# Mutating a minibinder against a W2 domain-containing protein

The target is a W2 domain-containing protein from Mesangiospermae.

Target sequence: MLWDVLMEAVQWSGKNQQQNSNSALRQVKAWAGLLNAFCTTGKLELELIYKVQTQCYEDAKLMKLFPEIIRTLYDHDVLAEDTILLWFRKGSNQKGRQSFVKALEPFVKWLEEAEEEE

Starting minibinder: HRRRAYLSRAERLRAILDMFRALESDADRKLALRALASYEPPREDAREAYREVLREYRRIRAQ

Backbone model:
């Protein structure tokens, strides 16, 4: 899987959570164009969210970064609003879901309010 | 207000090549090729991107 390959190359040189967070987010931003090339349908975008969710659940260095990773992927046009909302409301991956849904709620509320303003 | 704009196939290929040309290390270039080769399921746009990125990689290495 593309996500797994890219994240294996993250340089974990930080001595604290902030430095590790910056390294992971830099990797996501650097490779957003390539991630976009594989996410040509909402199904593929949702599968990417499930991969991110599983990795954040299994890797303590990434666990608190889930909402920032999702936001970064949205900002770089990898994930559509509709896909993020679908995951939030009905996502089937249960790994850490309660915590990750709660953490993403402010971003989802922002997305829903922007949609209404149109 | 933000919505994902889906790029055309040609726009996606150009974006990938622009990203690839900006890579500064051979390790990152090899990573990009490995990632492109790992696509699932087989897709013509992913194969096209792999071929174009590989061609660009060979051009860089020949310099």
């Amino acid at each position: 899987m593309l996500w797994d390959v890219l994240m294996e190359a993250v340089q974990w040189s930080g001595k604290n959570q902030q430095q590790n967070s910056n390294s992971a987010l830099r990797q996501v931003k650097a490779w957003a164009g390539l991630l976009n090339a594989f996410c040509t349908t909402g199904k593929l975008e949702l599968e990417l969210i499930y991969k991110v969710q599983t990795q954040c659940y299994e890797d303590a260095k990434l666990m608190k970064l889930f909402p920032e990773i999702i936001r970064t992927l949205y900002d770089h046009d990898v994930l559509a609003e509709d896909t993020i909302l679908l995951w939030f409301r009905k996502g089937s991956n249960q790994k850490g879901r309660q915590s990750f849904v709660k953490a993403l709620e402010p971003f989802v509320k922002w997305l829903e309010e922007a949609e209404e303003e149109e | 207000h933000r919505r994902r704009a889906y790029l055309s196939r040609a726009e996606r290929l150009r974006a990938i090549l622009d990203m690839f040309r900006a890579l500064e290390s051979d390790a990152d270039r090899k990573l990009a090729l490995r990632a492109l080769a790992s696509y699932e399921p087989p897709r013509e746009d992913a194969r096209e991107a792999y071929r174009e990125v590989l061609r660009e990689y060979r051009r860089i290495r020949a310099q």

Every structure and binding effect here comes from a computational prediction, not from measurement.

## Met19→Ile

Met19 sits in the binder's first helix, with no contacts to assign because the starting design cannot be placed reliably on the target. The mutant scores far above the start and becomes the current lead. Ile19 rests against target Gly33. Glycine leaves room on a helix surface, and a compact, branched side chain may fit there better than flexible methionine.

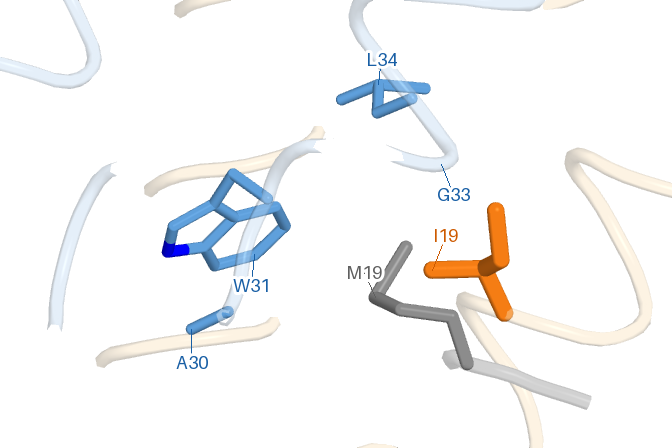
Met19→Ile near target Ala30, Trp31, Gly33 and Leu34, with the old side chain gray, the new one orange and target residues blue. These views use one predicted model apiece and draw its polar contacts as dashes; the description keeps to bonds found in a majority of the models.

## Ala35→Leu

Ala35, in the binder's second helix, touches target Leu2, Val5 and Leu6. The mutation is expected to hurt. Leucine additionally reaches target Trp31 and Leu34, but binder Leu31 loses target Val5 and Leu6, and binder Tyr39 loses target Leu2. In this setting, the extra bulk seems to displace its neighbors.

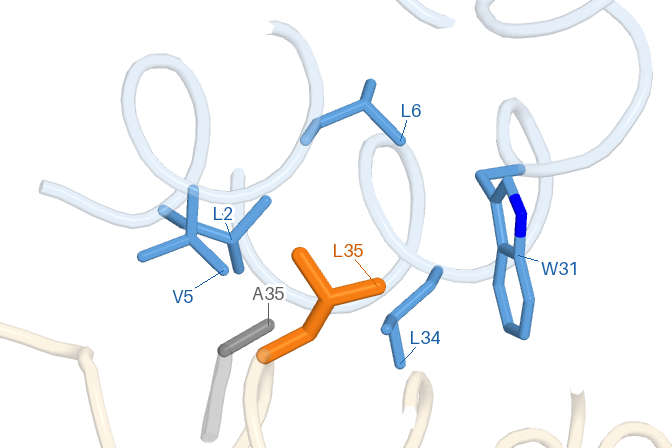
Ala35→Leu with target Leu2, Val5, Leu6, Trp31 and Leu34.

## Arg2→His/Ser38→Ile/Arg43→Tyr

Binder Arg2 grazes target Glu81 and Asp82. Ser38 hydrogen-bonds to the backbone of target Met1 and Leu2, and Arg43 to that of target Phe38. This mutant scores far below the current lead. His2 and Tyr43 find no lasting partner, while Ile38 touches only target Val5. The lost backbone hydrogen bonds are a plausible cause, though no mutation is tested alone.

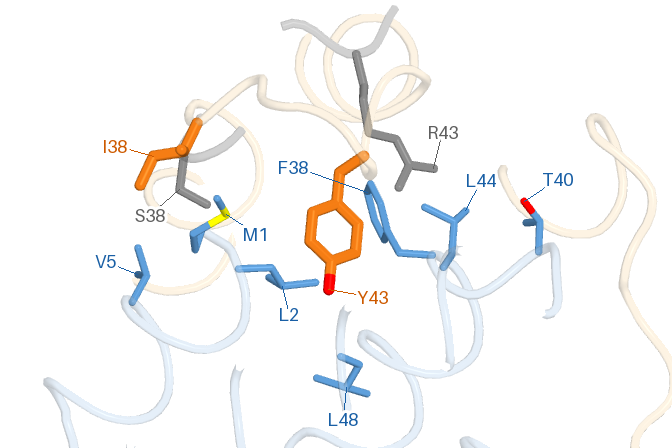
Ser38→Ile and Arg43→Tyr with target Met1, Leu2, Val5 and Phe38.

## Arg3→Glu

Arg3, in the binder's N-terminal loop, has no stable contact with the target. Reversing its charge is predicted to diminish binding. Glu3 is equally unengaged, and binder Tyr39 loses target Leu2. Repulsion from nearby target Glu45 and Asp77 could be responsible.

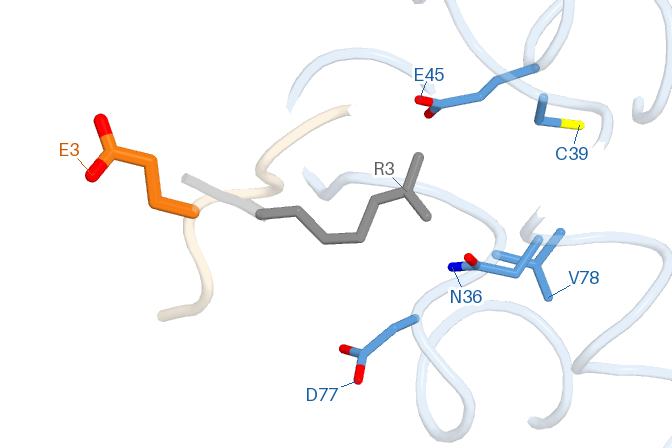
Arg3→Glu near target Asn36, Cys39, Glu45, Asp77 and Val78.

## Ala32→Leu/Ala35→Leu/Tyr39→Glu/Glu52→Arg

In the binder's second helix, Ala32 touches target Trp31, and Ala35 touches target Leu2, Val5 and Leu6. Loop residue Tyr39 lies against target Met1, Leu2 and Phe38, while Glu52 in the third helix is free. The combination is expected to help, and all four mutations enter the current lead.

Both leucines now contact target Trp31 and Leu34, Glu39 keeps only Phe38, and Arg52 stays free. Binder Ile19 gains target Leu34, although binder Ile16 loses target Ala37 and Phe38. Ala35→Leu scored below the lead on its own, so context matters. Perhaps removing the bulky tyrosine lets the leucines settle onto this hydrophobic patch.

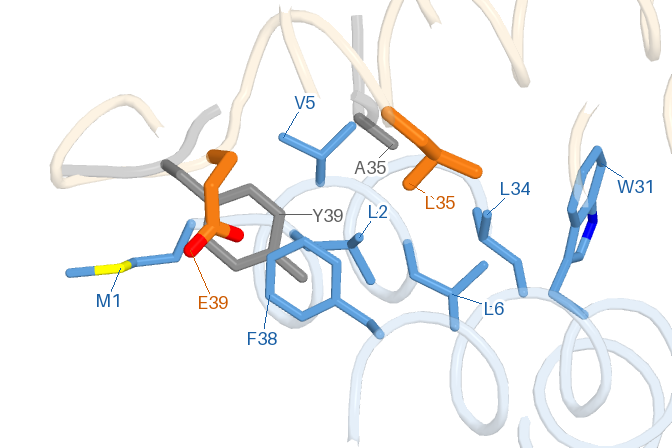
Ala35→Leu and Tyr39→Glu with target Met1, Leu2, Val5, Leu6, Trp31, Leu34 and Phe38.

## Tyr6→Arg/Leu32→Phe/Arg34→Gln/Glu40→Ser

Binder Tyr6 lies along target Cys39 to Thr41 and hydrogen-bonds to target Glu45 and the Gly42 backbone. Leu32 covers target Trp31 and Leu34, Arg34 forms a salt bridge with target Glu8, and Glu40 brushes target Met1. Predicted binding falls sharply, and the mutant cannot be placed with confidence. Losing both the tyrosine's fit and the salt bridge may be too much.

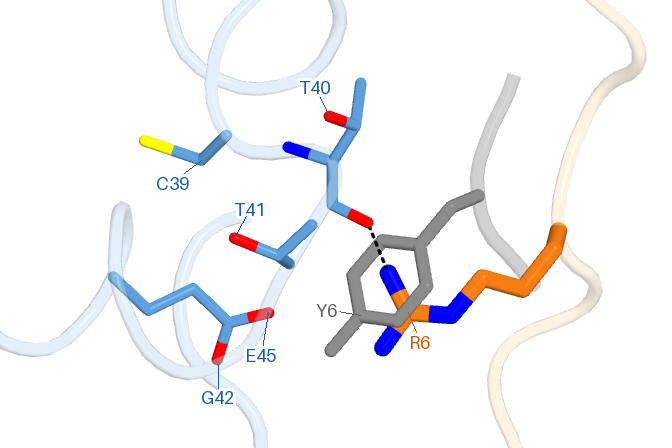
Tyr6→Arg with target Cys39, Thr40, Thr41, Gly42 and Glu45.

## Arg59→Glu

Arg59 lies in the binder's third helix, away from the target. The mutant scores far below the current lead. Glu59 is also out of reach, yet binder Asp28 loses target Trp31, and binder Ser38 loses its hydrogen bond to target Leu2. The contacts do not explain so large an effect.

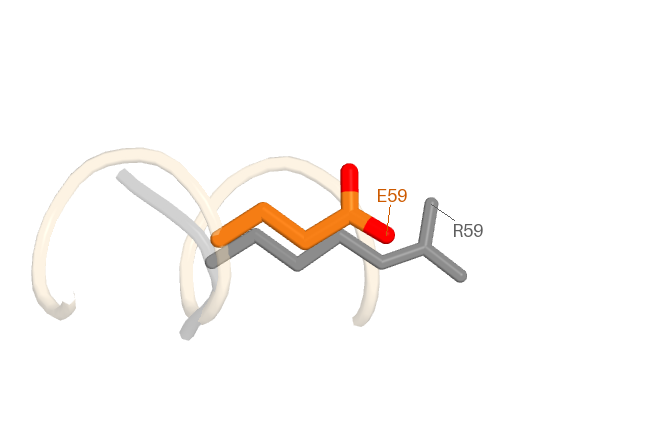
Arg59→Glu, with no target residue close enough to draw.

## Arg4→His/Arg12→Lys/Arg34→Phe

Binder Arg4 hydrogen-bonds to the backbone of target Asn36, Cys39, Asp77 and Val78 and pairs with target Glu45. Arg12 touches target Ala37 and Thr40, and Arg34 pairs with target Glu8. Replacing all three is expected to hurt badly, and no reliable complex emerges. Histidine probably cannot match the reach and hydrogen bonding of Arg4, but the other mutations may contribute.

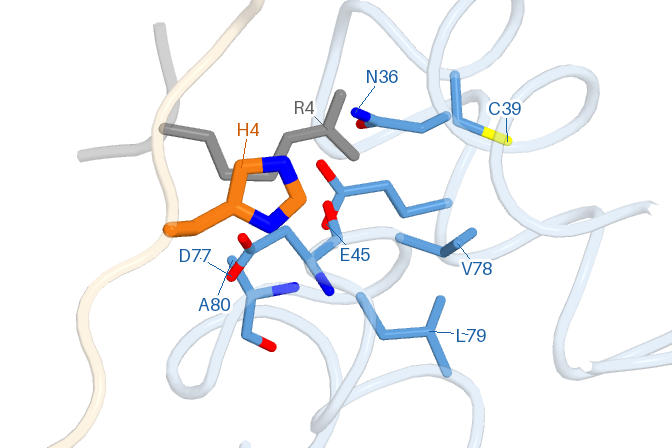
Arg4→His with target Asn36, Cys39, Glu45, Asp77 and Val78.

## Leu7→Ala

Leu7, in the binder's N-terminal loop, leans on target Ala37. Shortening it is predicted to diminish binding. Ala7 no longer reaches the target, and binder Arg4 loses its bond to the target Asn36 backbone, although binder Ile16 regains target Ala37 and Phe38. The leucine may help brace the loop.

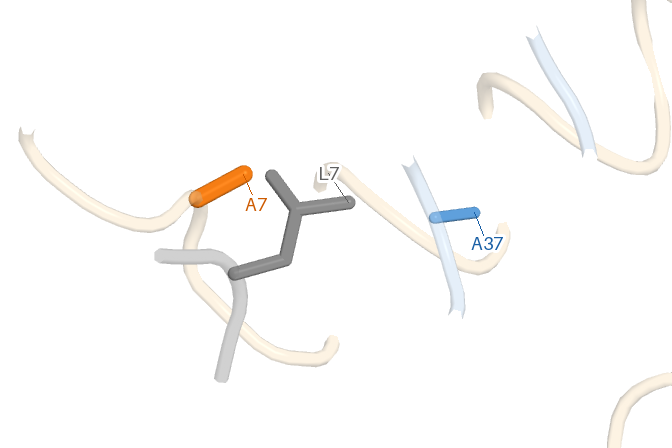
Leu7→Ala beside target Ala37.

## Tyr6→Leu/Leu23→Asp/Leu32→Asn

Binder Tyr6 hydrogen-bonds to target Gly42 and Glu45, while Leu23 and Leu32 both contact target Trp31. The mutant scores far below the current lead, with its placement uncertain. Leucine cannot make the tyrosine's side-chain hydrogen bonds, and polar groups are likely poor partners for the tryptophan's ring surface.

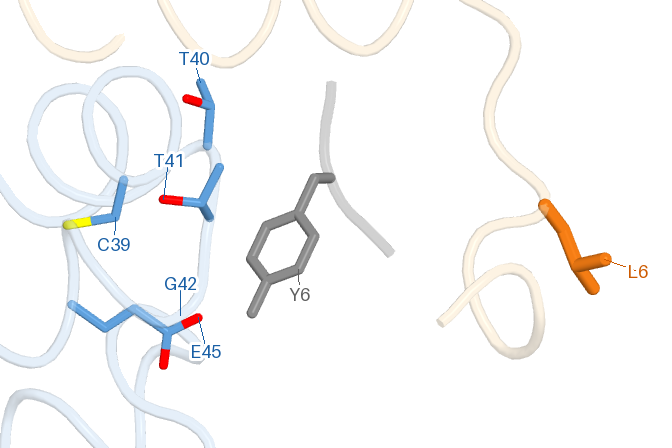
Tyr6→Leu, overlaid on the earlier design's pose, with target Cys39, Thr40, Thr41, Gly42 and Glu45.

## Lys30→Leu/Pro42→Glu/Ala46→Ile

Lys30 is in the binder's second helix, Pro42 in the following loop and Ala46 in the third helix, and none holds on to the target. Together the mutations are predicted to boost binding, so this becomes the current lead.

The new side chains make no stable target contacts either. Elsewhere, binder Ile16 gains target Ala37, and binder Glu39 and Arg43 gain hydrogen bonds to the backbone of target Leu2 and Phe38, respectively. Binder Asp28 loses target Trp31. The benefit looks indirect, perhaps through better positioning of the loop.

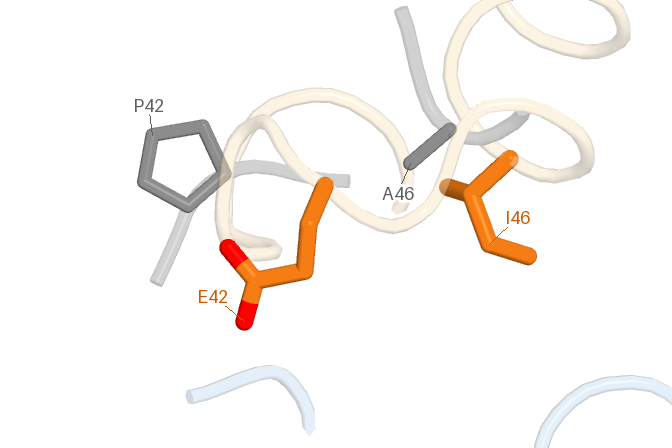
Ala46→Ile and Pro42→Glu, with no target residue close enough to draw.

## Arg2→Val/Arg12→Glu/Glu39→Met

Binder Arg2 now forms a salt bridge with target Asp77. Arg12 hydrogen-bonds to the backbone of target Ala37, and Glu39 to that of target Leu2. The set is expected to hurt greatly and yields no trustworthy binding mode. Each replacement removes a polar group in use, so the blame may be shared.

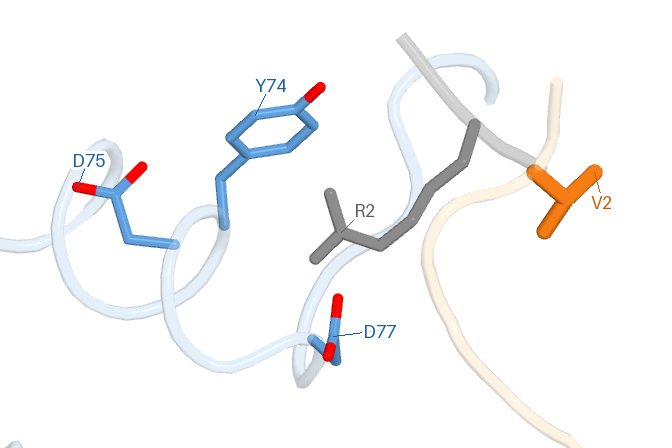
Arg2→Val with target Tyr74, Asp75 and Asp77.

## Ile16→Val/Ile19→Tyr/Leu31→Val/Leu35→Ile

These binder residues line the hydrophobic interface. Ile16 meets target Leu34 and Ala37, Ile19 meets Gly33 and Leu34, Leu31 meets Ala9 and Trp31, and Leu35 sits among Leu2, Val5, Leu6, Trp31 and Leu34. The mutant falls far below the current lead and has no dependable docking position. Shape probably matters here: the valines could leave gaps, and tyrosine could crowd target Gly33.

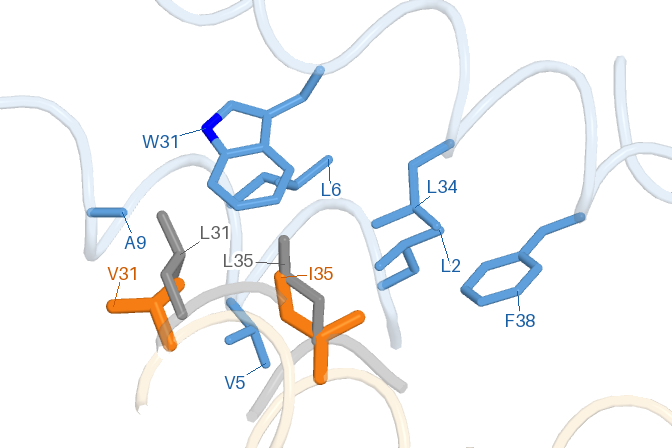
Leu35→Ile and Leu31→Val with target Leu2, Val5, Leu6, Ala9, Trp31 and Leu34.

## Arg51→Glu

Arg51, in the binder's third helix, does not engage the target. The mutant scores about level with the current lead and is not kept. Glu51 is likewise unengaged, and its tolerance suggests that net charge alone does not explain the other arginine-to-glutamate results.

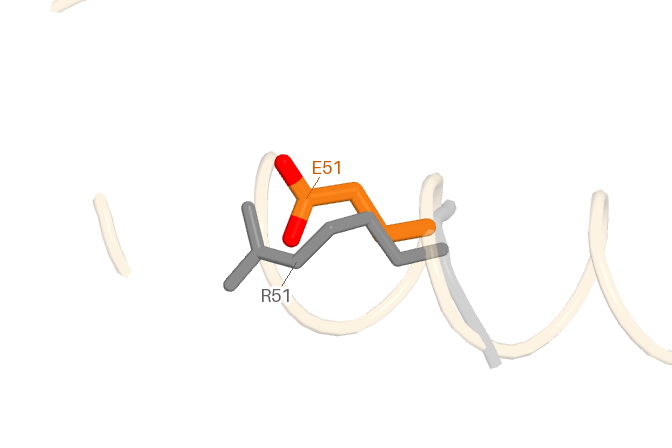
Arg51→Glu, with no target residue close enough to draw.

## Arg4→Lys/Tyr6→Phe/Arg12→Phe/Leu32→Ala

Binder Arg4 and Tyr6 converge on target Glu45 and nearby backbone, Arg12 bonds to target Ala37, and Leu32 covers target Trp31 and Leu34. These mutations are predicted to diminish binding substantially.

Lys4 keeps the salt bridge but loses the backbone bonds to target Asn36 and Asp77. Phe6, lacking the hydroxyl, only skims target Thr40. Phe12 touches target Ala37 without a hydrogen bond, and Ala32 loses target Leu34. Preserving charge or aromaticity seems insufficient, though the four effects cannot be separated.

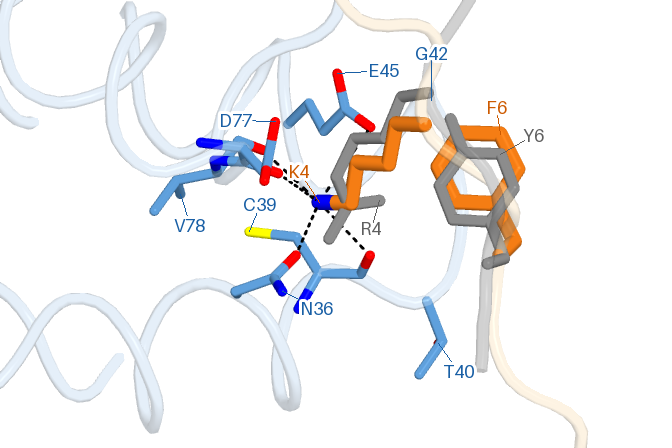
Arg4→Lys and Tyr6→Phe with target Asn36, Cys39, Thr40, Gly42, Glu45, Asp77 and Val78.

## Ala5→Pro/Glu24→Arg/Pro41→Asp

All three residues lie in binder loops without persistent target contacts. Predicted binding is essentially unchanged, and the current lead stays. The replacements also remain unengaged. Binder His1 loses target Glu81 and Ala114, which suggests those contacts contribute little.

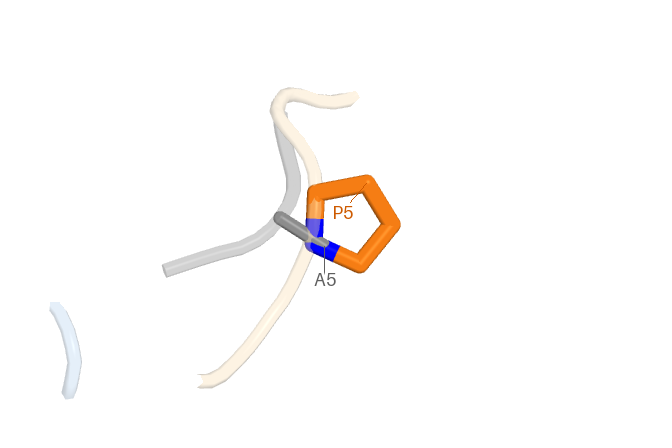
Ala5→Pro, with no target residue close enough to draw.

## His1→Tyr/Arg2→Lys/Arg12→His/Leu35→Met

Binder His1 bonds to target Glu81, Arg2 pairs with target Asp77, Arg12 contacts target Ala37 and Thr40, and Leu35 fills the hydrophobic patch. This mutant scores far below the current lead.

His12 and Met35 keep their predecessors' partners, and Tyr1 shifts to target Tyr74, Trp110 and Glu118. Lys2 loses the salt bridge, while the unmutated Arg4 loses its backbone bonds to target Asn36 and Cys39. A disturbed N-terminal loop is therefore a likely cause.

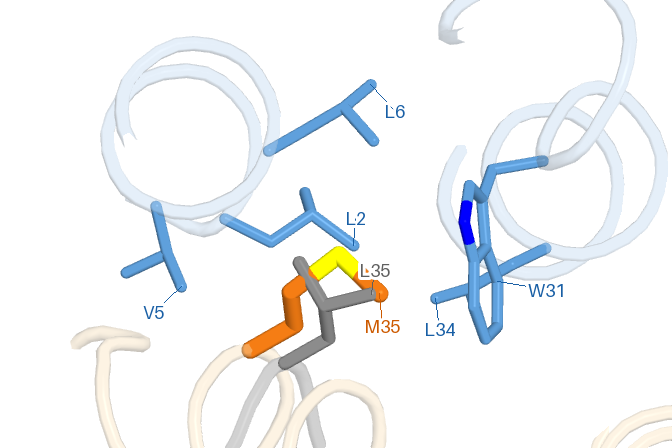
Leu35→Met with target Leu2, Val5, Leu6, Trp31 and Leu34.

## Tyr6→Trp/Asp28→Thr/Leu36→Tyr/Glu39→Lys

Binder Tyr6 bonds to target Gly42 and Glu45, and Glu39 to the target Leu2 backbone. Asp28 and Leu36 only brush target Trp31 and Leu34, respectively. The mutations are expected to hurt severely, leaving the complex ill defined. Tryptophan may not fit the tyrosine's site, and lysine's side chain cannot accept a backbone hydrogen bond.

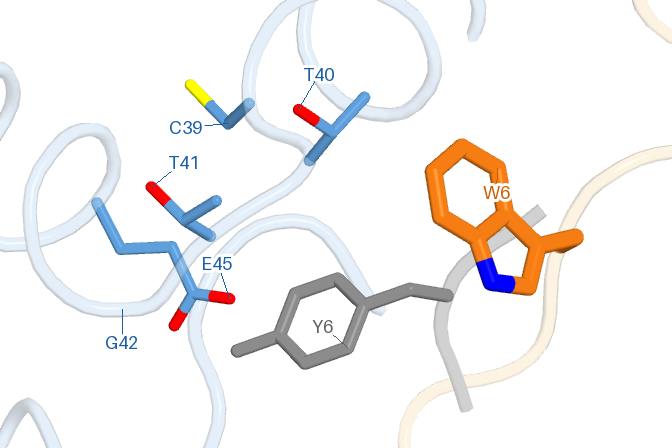
Tyr6→Trp with target Cys39, Thr40, Thr41, Gly42 and Glu45.

## Glu39→Ser

Binder Glu39 bonds to the target Leu2 backbone and lies against target Phe38. The mutant scores about the same as the current lead and is not adopted. Ser39 loses the bond and makes only glancing contact with Phe38, while binder Ile46 gains target Phe38 and Asp28 regains target Trp31. The glutamate appears dispensable, perhaps because other residues compensate.

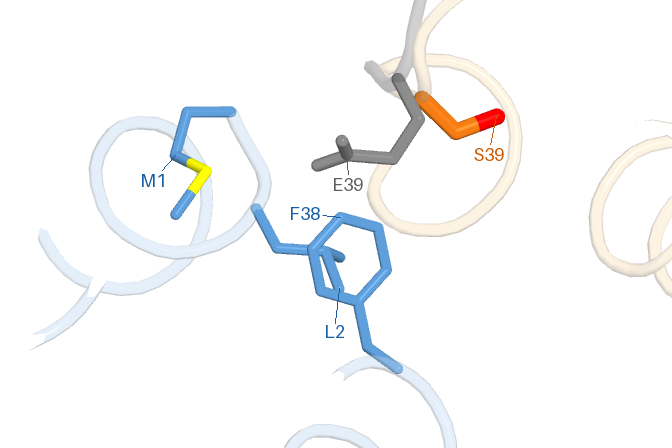
Glu39→Ser with target Met1, Leu2 and Phe38.

## What the predictions favor

The best design carries Met19→Ile/Lys30→Leu/Ala32→Leu/Ala35→Leu/Tyr39→Glu/Pro42→Glu/Ala46→Ile/Glu52→Arg. It scores far above the start, with a confidently predicted interface.

Final sequence: HRRRAYLSRAERLRAILDIFRALESDADRLLLLRLLASEEPEREDIREAYRRVLREYRRIRAQ

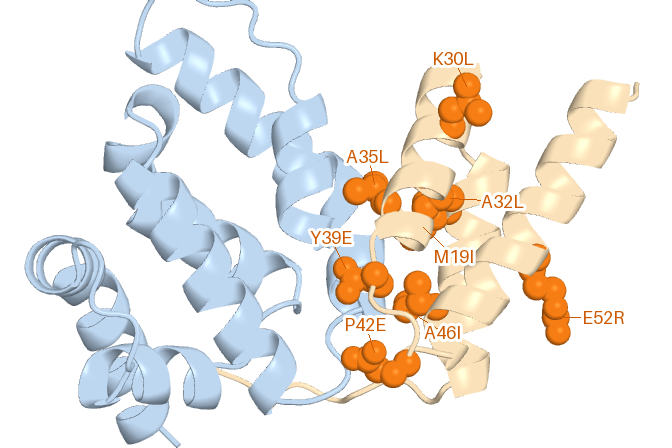
The final complex, with the target pale blue, the binder pale orange and side chains that differ from the start as orange spheres.

The predictions favor aliphatic side chains over the target patch of Leu2, Val5, Leu6, Trp31, Gly33, Leu34 and Ala37. On the binder, that means isoleucine at 16 and 19 and leucine at 7, 23, 31, 32 and 35, with Leu35 favored only alongside other mutations.

They also favor precise polar contacts. Binder Arg4 and Tyr6 engage target Glu45 and the surrounding backbone, Arg2 pairs with target Asp77, and Arg34 with target Glu8. Binder Arg12, Ser38 and Arg43 hydrogen-bond to the target backbone. The evidence for these comes from combined mutations, so their individual importance is uncertain.

Binder position 39 tolerates serine, and 51 tolerates glutamate. The changes to avoid are glutamate at 3 or 59, alanine at 7 and, more tentatively, polar groups against target Trp31 or even conservative replacements of binder Arg4 and Tyr6.